# Side-chain recognition between a minibinder and glutamyl-tRNA amidotransferase

The target was a glutamyl-tRNA amidotransferase sequence from the Terrabacteria group, possibly a single domain of the protein.

Target sequence: MKERLQKDLISAMKEHNRKKADTIKSVKAAIQMEEINSKKELSEEEMLSIVTKQVKLRKDAVKDFEKAGRQDLIDSYNEEIDILNEYLPKPLTMEEINSIIDEAFNVVNPKAQSDMGKIMKEISPKLKNRADMGEVNKIIKEKLSQI

The site was mostly helical. On the target, F65, A68, L73 and Y77 formed a largely nonpolar patch bordered by D64, K67 and R70. A more polar stretch included D22, K25, S26 and Q32, and a loop presented K39, K40 and E41. The binder had 89 residues, with two helices and a C-terminal loop reaching this surface.

Starting binder sequence: SPRAERLRAQIREIQRLQRLNERAARIVLRAVRAARARRPGNQGIASLLADLHAEFRAIEIGLNDIDHNLNELLEAERRRTGEPPRRFQ

Modelled complex:
């Protein structure tokens, strides 16, 4: 990932693509910050988690700005999200997500809302970096309410 | 290298500022969310808070530019002295 980020940064600077260059610099800064804080080189999975968080933060901001009537900020964030998504694996479809959740319910056989943690532990490895965990959490919470 | 050590210290200081700026930007977004929850459809206050958030975004971009430039200088110093790439000193 780091080599690809550096290559793409150089390319974006040569093309005068300021938005792409700024977005790539933001990812590189986030990776460096975590490596220095943790005193270790990040794995590919750990770097993917950083990029996933960068996307989530921007998506949440878009939701907050929709009611503010600030289409300029929404458009800017969506452009950055598109750039960041180039570094992430293809997201799971809703059908795939629901299938994983249903399998977890069959395995855990939850009885109450207090079993949310058991469900989350079962599904987290399968959804990592491929699904919006906030939306997944809502689906699970709704399913648990029907027991 | 003493110069490389000074550059690493400068990078750590930029990171402190990056974290502070990120926190401030998150506080502004929380304020947008709180203002909307209390008075849905109040666009005036939400728009002002969005302007403030945009200022913290501009600062973030500047801090990331400085971080990039410091890392370029650190890499050049390591090449000059023959030191291997070290991220954990």
């Amino acid at each position: 990932m780091k080599e690809r980020l550096q290559k793409d940064l150089i390319s974006a600077m040569k093309e005068h693509n300021r938005k792409k260059a700024d977005t790539i610099k933001s990812v590189k800064a986030a990776i460096q910050m975590e490596e220095i804080n943790s005193k270790k080189e990040l794995s590919e999975e750990e770097m993917l988690s950083i990029v996933t968080k960068q996307v989530k933060l921007r998506k949440d901001a878009v939701k907050d700005f929709e009611k503010a009537g600030r289409q300029d900020l929404i458009d800017s964030y969506n452009e950055e999200i598109d750039i960041l998504n180039e570094y992430l694996p293809k997201p799971l479809t809703m059908e795939e997500i629901n299938s994983i959740i249903d399998e977890a319910f069959n395995v855990v056989n939850p009885k109450a809302q207090s079993d949310m943690g058991k469900i989350m532990k079962e599904i987290s490895p399968k959804l990592k970096n491929r699904a919006d965990m906030g939306e997944v959490n809502k689906i699970i919470k709704e399913k648990l309410s029907q027991i | 290298s003493p110069r490389a050590e000074r550059l690493r210290a400068q990078i750590r200081e930029i990171q402190r500022l990056q974290r502070l700026n990120e926190r401030a930007a998150r506080i502004v977004l929380r304020a947008v969310r709180a203002a909307r929850a209390r008075r849905p459809g109040n666009q005036g206050i939400a728009s002002l808070l969005a302007d403030l958030h945009a200022e913290f975004r501009a600062i973030e971009i500047g801090l990331n530019d400085i971080d990039h430039n410091l890392n370029e200088l650190l890499e050049a110093e390591r090449r000059r002295t023959g030191e291997p790439p070290r991220r954990f000193q």

All structures and outcomes described here were computed, and none was tested by experiment. Each design introduced replacements into the current lead, the best binder up to that point, and was compared with it.

## 1. D67Q and N71Q

There was reason to expect that D67Q and N71Q together made binding neither stronger nor weaker. Both positions lay on the binder's second helix and had hydrogen-bonded to target Q32. Glutamine at 67 kept its bond, whereas glutamine at 71 only rested against Q32, and binder E60 lost its bond to target S26. The tie could have reflected either neutral or opposing effects. The starting binder remained the current lead.

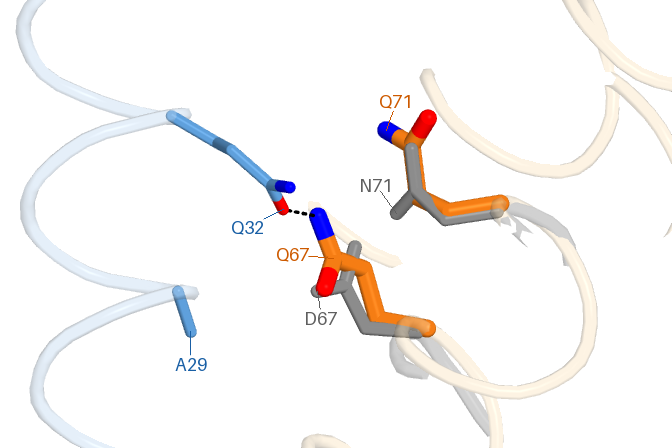
D67Q and N71Q beside target A29 and Q32, with old side chains in gray, new ones in orange and target residues in blue. Here and below, any dashes link polar atoms that lie close in one sampled model; the text goes by what most predictions agree on, which may be fewer bonds.

## 2. V32R and H68E

Against the current lead, the variant with V32R and H68E lost on predicted affinity. On the first helix, arginine at 32 packed against target D64, which valine had only grazed. On the second, glutamate at 68 kept the histidine's contact with target K25, reached L9 and formed a salt bridge with K28.

Elsewhere, new hydrogen bonds to target S26 came with lost ones to R70 and Y77. An exposed salt bridge may repay little of the cost of displacing water, but neither replacement could be singled out. Both were dropped.

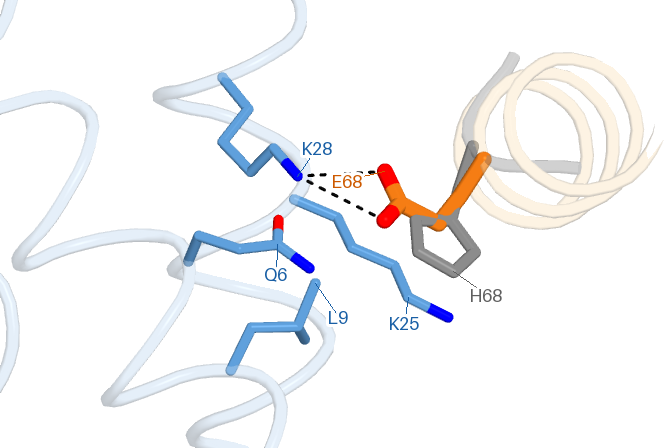
H68E with target Q6, L9, K25 and K28.

## 3. R19F

R19F probably made no difference to predicted binding. Arginine on the first helix had lain against target M33. Although aromatic rings often pair well with methionine, the phenylalanine hardly reached it, and binder Q18 lost its own contact with M33. Added hydrophobicity apparently offered nothing without a close fit, and R19 stayed.

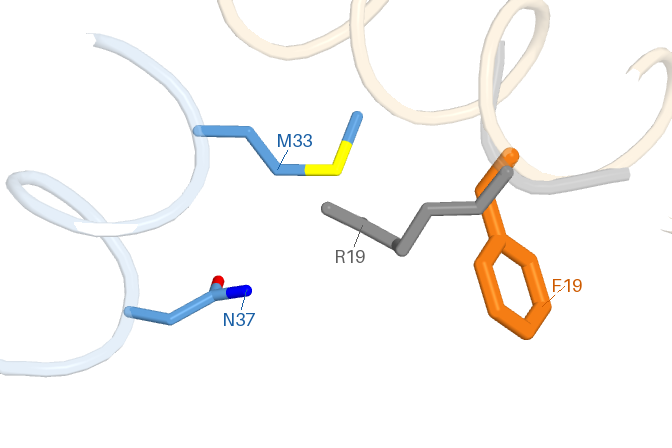
R19F near target M33 and N37.

## 4. D67Q

The model suggested that D67Q alone left affinity higher than before. Glutamine preserved the aspartate's hydrogen bond to target Q32 and also packed against A29. A longer, neutral side chain plausibly suited this spot, since an amide can both donate and accept hydrogen bonds and costs less to desolvate than a carboxylate. The comparison with design 1 implied that N71Q had masked the benefit. This design became the current lead.

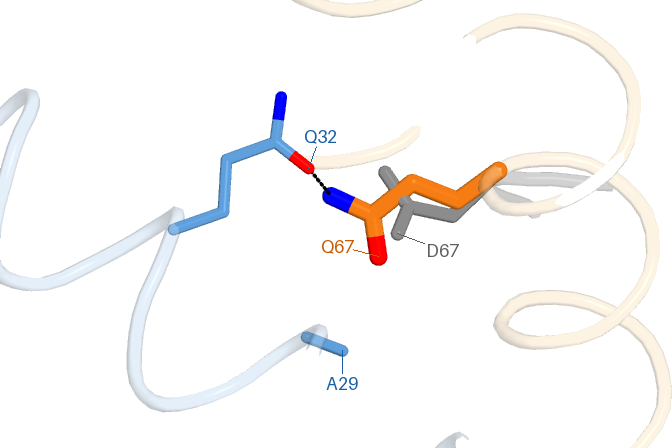
D67Q with target A29 and Q32.

## 5. Q89R

In terms of predicted binding, Q89R was neither a gain nor a loss relative to the current lead. Neither side chain at the binder's C-terminus made lasting contact with the target. Binder L29 and Q43 gained packing against target D64 and A68, respectively, with no evident benefit. The replacement was not kept.

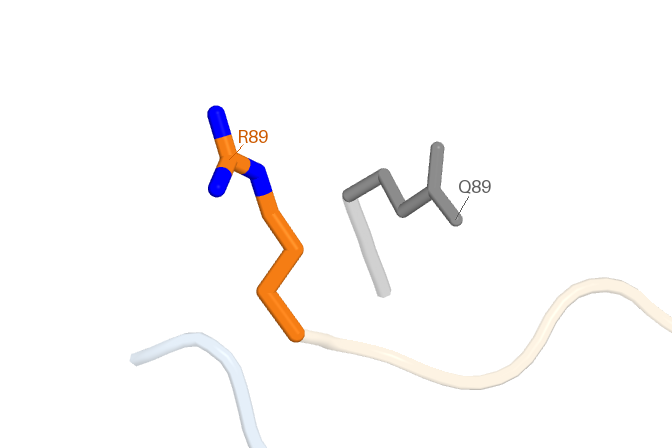
Q89R, with the old binder overlaid on the new pose and no target residue close enough to draw.

## 6. A46V and R57I

With A46V and R57I, both on the second helix, the modelled complex seemed just as tightly bound. Valine packed against target A68, which alanine had only brushed. Isoleucine gave up the arginine's salt bridge to target E80 and its hydrogen bond to Y77, and scarcely met the tyrosine ring. It also removed a positive charge from beside target R58. Better packing and reduced repulsion may have offset the lost polar bonds, but the current lead was unchanged.

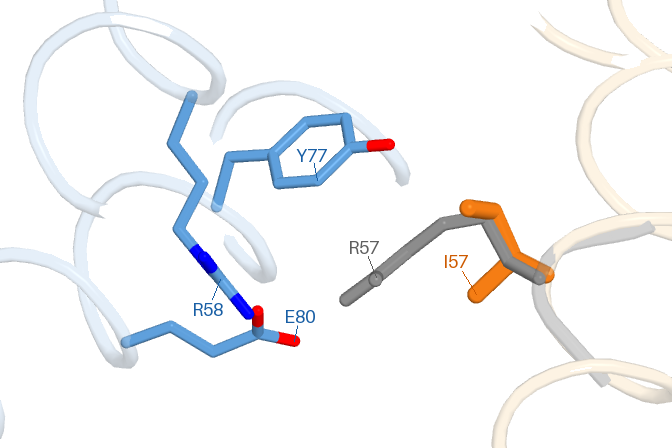
R57I with target R58, Y77 and E80.

## 7. N71E

There was reason to expect that N71E made binding weaker. Asparagine had hydrogen-bonded to target Q32, whereas glutamate merely lay against it, and binder Q15 lost contact with target M33. In this pose, a charge brought to the interface without a bonding partner may have been the cost. The design was set aside.

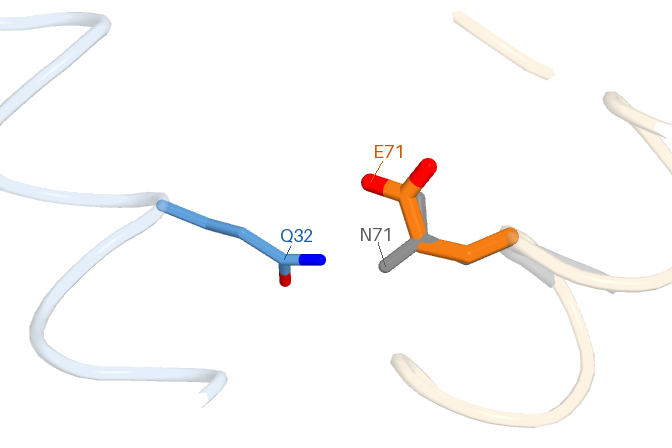
N71E beside target Q32.

## 8. S47Q and N71E

Against the current lead, the variant with S47Q and N71E won on predicted affinity. Serine 47, on the second helix, had hydrogen-bonded to target R70. Glutamine also bonded to R70, packed along it and reached the backbone of target A68. This time binder E71 did hydrogen-bond to target Q32. Binder R36 gained a salt bridge to target D64 and binder L49 packed against the same residue, while binder L29 drew away from target A61 and F65.

This design differed from design 7 only by S47Q, so the glutamine accounted for the turnaround, perhaps by settling the helix into a pose that suited E71. Whether N71E itself helped remained unknown. Both replacements were carried into the current lead.

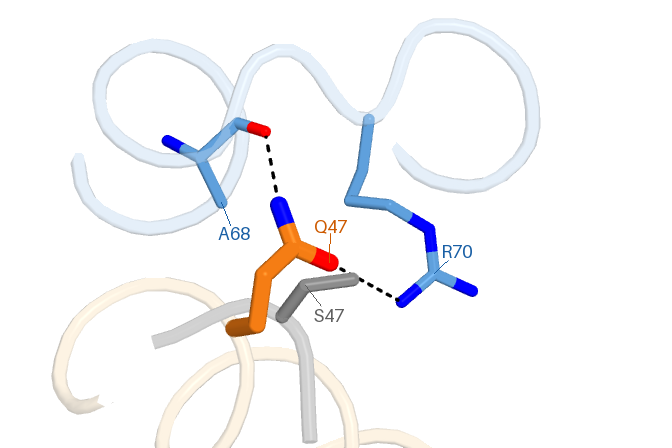
S47Q with target A68 and R70.

## 9. Q67H and F88Q

Q67H and F88Q together probably impaired predicted binding, and by a wide margin. Histidine at 67 lost the hydrogen bond to target Q32. In the binder's loop, F88 had packed against target K39, K40 and E41, whereas glutamine only skimmed E41. Binder Q47 also lost its bond to the target A68 backbone. With separate parts of the interface disturbed at once, the loss could not be apportioned, and both replacements were discarded.

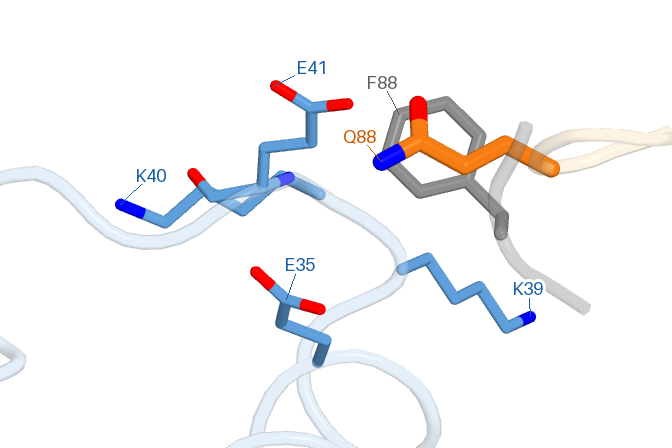
F88Q with target E35, K39, K40 and E41.

## 10. A50S

The model suggested that A50S left affinity far lower than before. Alanine on the second helix had packed against target F65. Serine made only glancing contact with F65, A68, R70 and L73, and binder Q47, L49 and A54 lost contacts nearby. A hydroxyl without a partner was probably costly in such nonpolar surroundings, and serine also favors helices less than alanine does. A50 was retained.

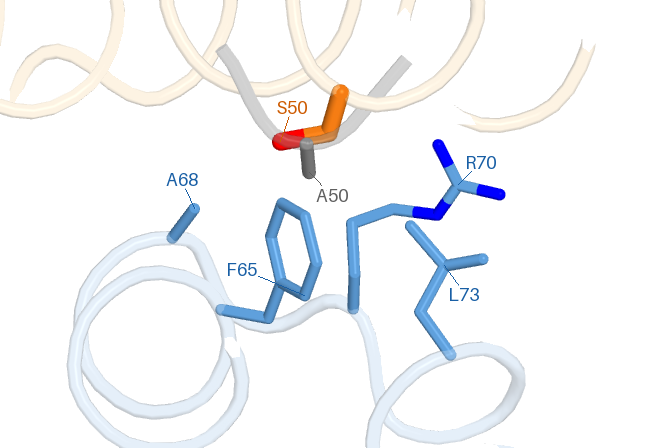
A50S among target F65, A68, R70 and L73.

## 11. R38L

In terms of predicted binding, R38L was a step backward from the current lead. Neither residue at this first-helix position steadily touched the target, so direct contacts did not explain the result. An indirect shift was possible: binder L29 and V32 settled onto target F65, while binder R36 left target K67 and binder Q47 lost its bond to the target A68 backbone. R38 stayed.

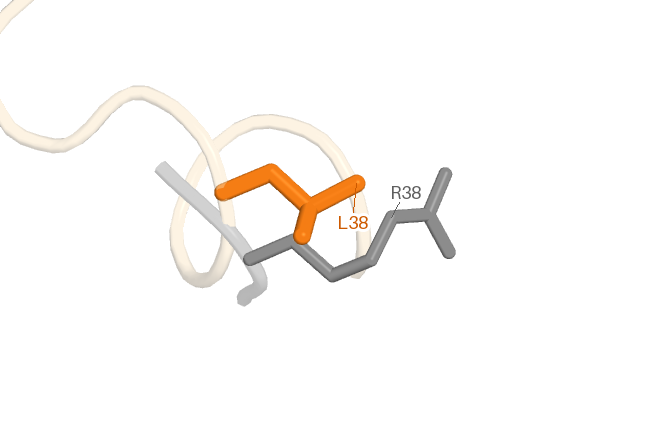
R38L, with no target residue near enough to draw.

## 12. F88E

With F88E, the modelled complex seemed more loosely bound. Glutamate made no lasting contact with the target loop at K39, K40 and E41, although the lysines might have attracted it. Together with design 9, this suggested that the loop offered a surface for a ring to lie on, presumably the methylene groups of its long side chains. The phenylalanine was kept.

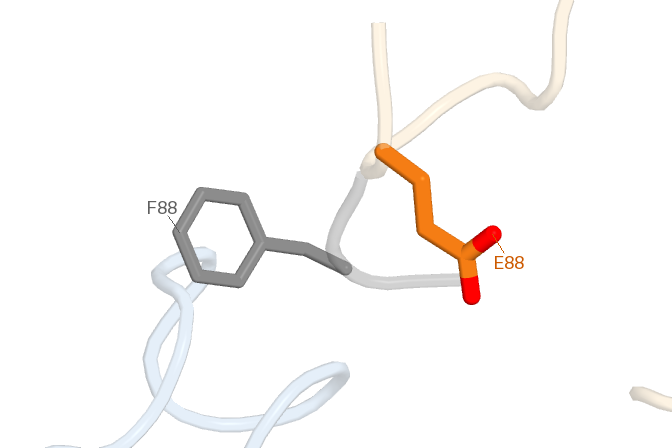
F88E, with the old binder overlaid on the new pose and no target residue within drawing range.

## 13. Q47F and Q67T

There was reason to expect that Q47F and Q67T together made binding weaker. Phenylalanine at 47 still packed against target R70 and kept a backbone hydrogen bond to it, but lost the bond to the target A68 backbone. The shorter threonine at 67 hardly reached target Q32, and the salt bridge from binder R36 to target D64 disappeared. Both positions seemed to benefit from a long polar side chain, though their effects were not separated. The glutamines remained.

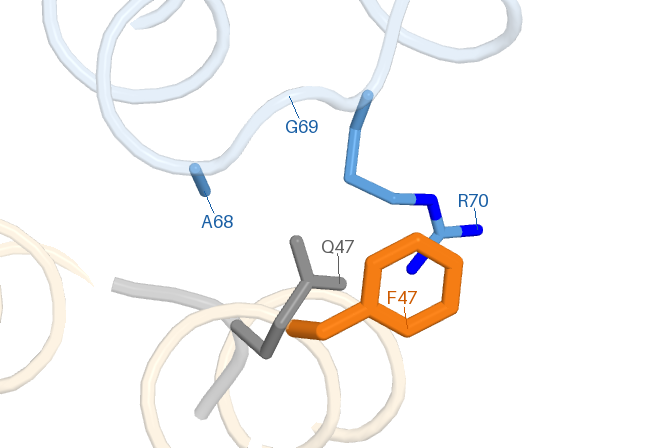
Q47F with target A68, G69 and R70.

## 14. N64S

Against the current lead, the N64S variant lost heavily on predicted affinity. Asparagine on the second helix had packed against target K25 and hydrogen-bonded to S26. Serine kept the packing but not the bond, probably because it was too short, and binder H68 lost contact with target M13. The amide's reach appeared important here, and N64 was retained.

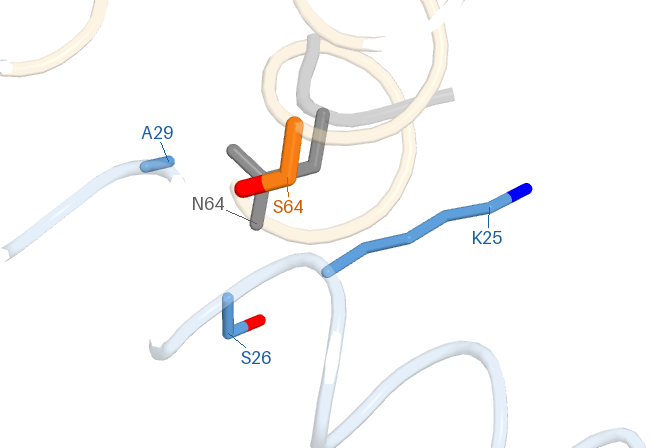
N64S with target K25, S26 and A29.

## 15. R36N

R36N probably impaired predicted binding. Arginine on the first helix had formed a salt bridge with target D64 while lying against the like-charged K67. Asparagine bonded to the D64 backbone and packed against K67 and A68, but binder Q43, A46 and L49 lost contacts in the same region. Relieving the repulsion apparently did not make up for these losses and the missing salt bridge, so R36 stayed.

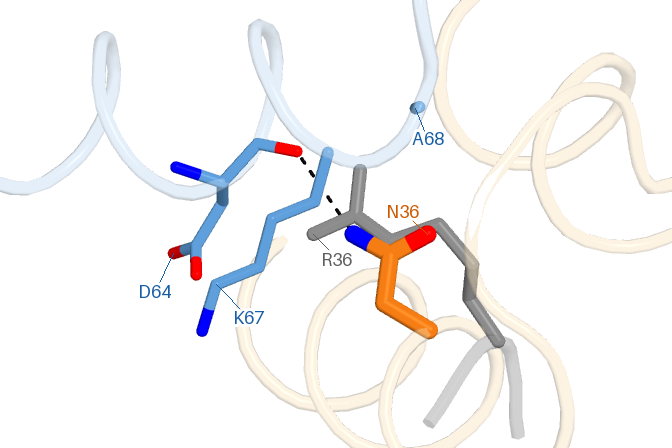
R36N with target D64, K67 and A68, with the old binder overlaid on the new pose.

## 16. Q43V

The model suggested that Q43V left affinity where it was. Glutamine near the start of the second helix had hydrogen-bonded to the backbone of target K67, whereas valine made no lasting contact. That peripheral bond seemed dispensable, perhaps because water could readily take its place. The current lead stood.

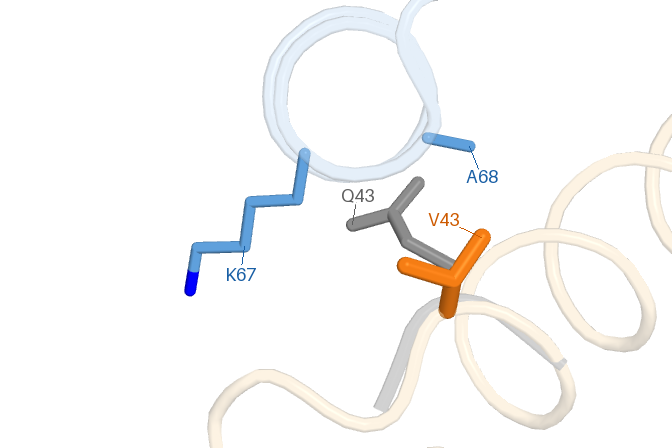
Q43V near target K67 and A68.

## 17. R87M

In terms of predicted binding, R87M was neither a gain nor a loss relative to the current lead. Methionine in the binder's loop packed against target E41, which arginine had only grazed. The added contact was apparently too slight to matter, and the replacement was not adopted.

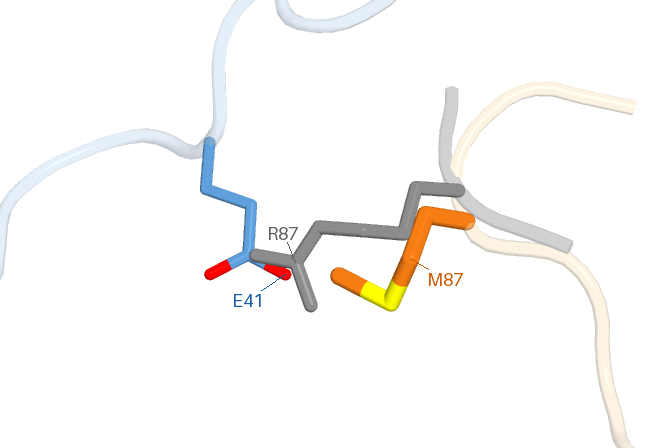
R87M beside target E41.

## The resulting binder

Design 8, carrying S47Q, D67Q and N71E, was the best overall. It was predicted to bind far better than the starting binder, and its interface was modelled with confidence.

Final binder sequence: SPRAERLRAQIREIQRLQRLNERAARIVLRAVRAARARRPGNQGIAQLLADLHAEFRAIEIGLNDIQHNLEELLEAERRRTGEPPRRFQ

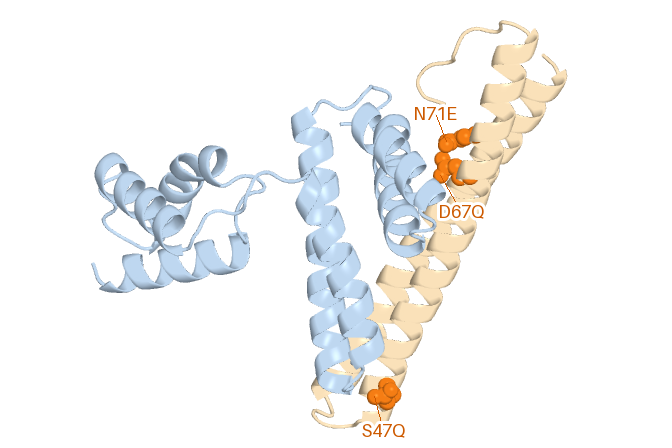
The final complex, with the target in pale blue, the binder in pale orange and side chains that differ from the start as orange spheres.

## What the target asked of a binder

The predictions favored a second helix that combined a close nonpolar fit with polar side chains long enough to reach their partners. Binder position 50 was best as alanine against target F65. Amides suited binder positions 47, 64 and 67: glutamine for target R70 and the A68 backbone, asparagine for S26, and glutamine for Q32. At binder position 71, asparagine or glutamate could bond to target Q32, but glutamate did so only alongside Q47. Beyond that helix, the predictions favored arginine at binder position 36 for target D64, and phenylalanine at 88 for the target loop from K39 to E41.

They disfavored a hydroxyl at binder position 50, shorter side chains at 36 and 64, a polar residue at 88, and leucine at 38, even though that position lay off the interface. The replacements tried at binder positions 19, 43, 87 and 89 changed little. New salt bridges or packing contacts were no guarantee of better predicted binding, particularly when established hydrogen bonds were lost along the way.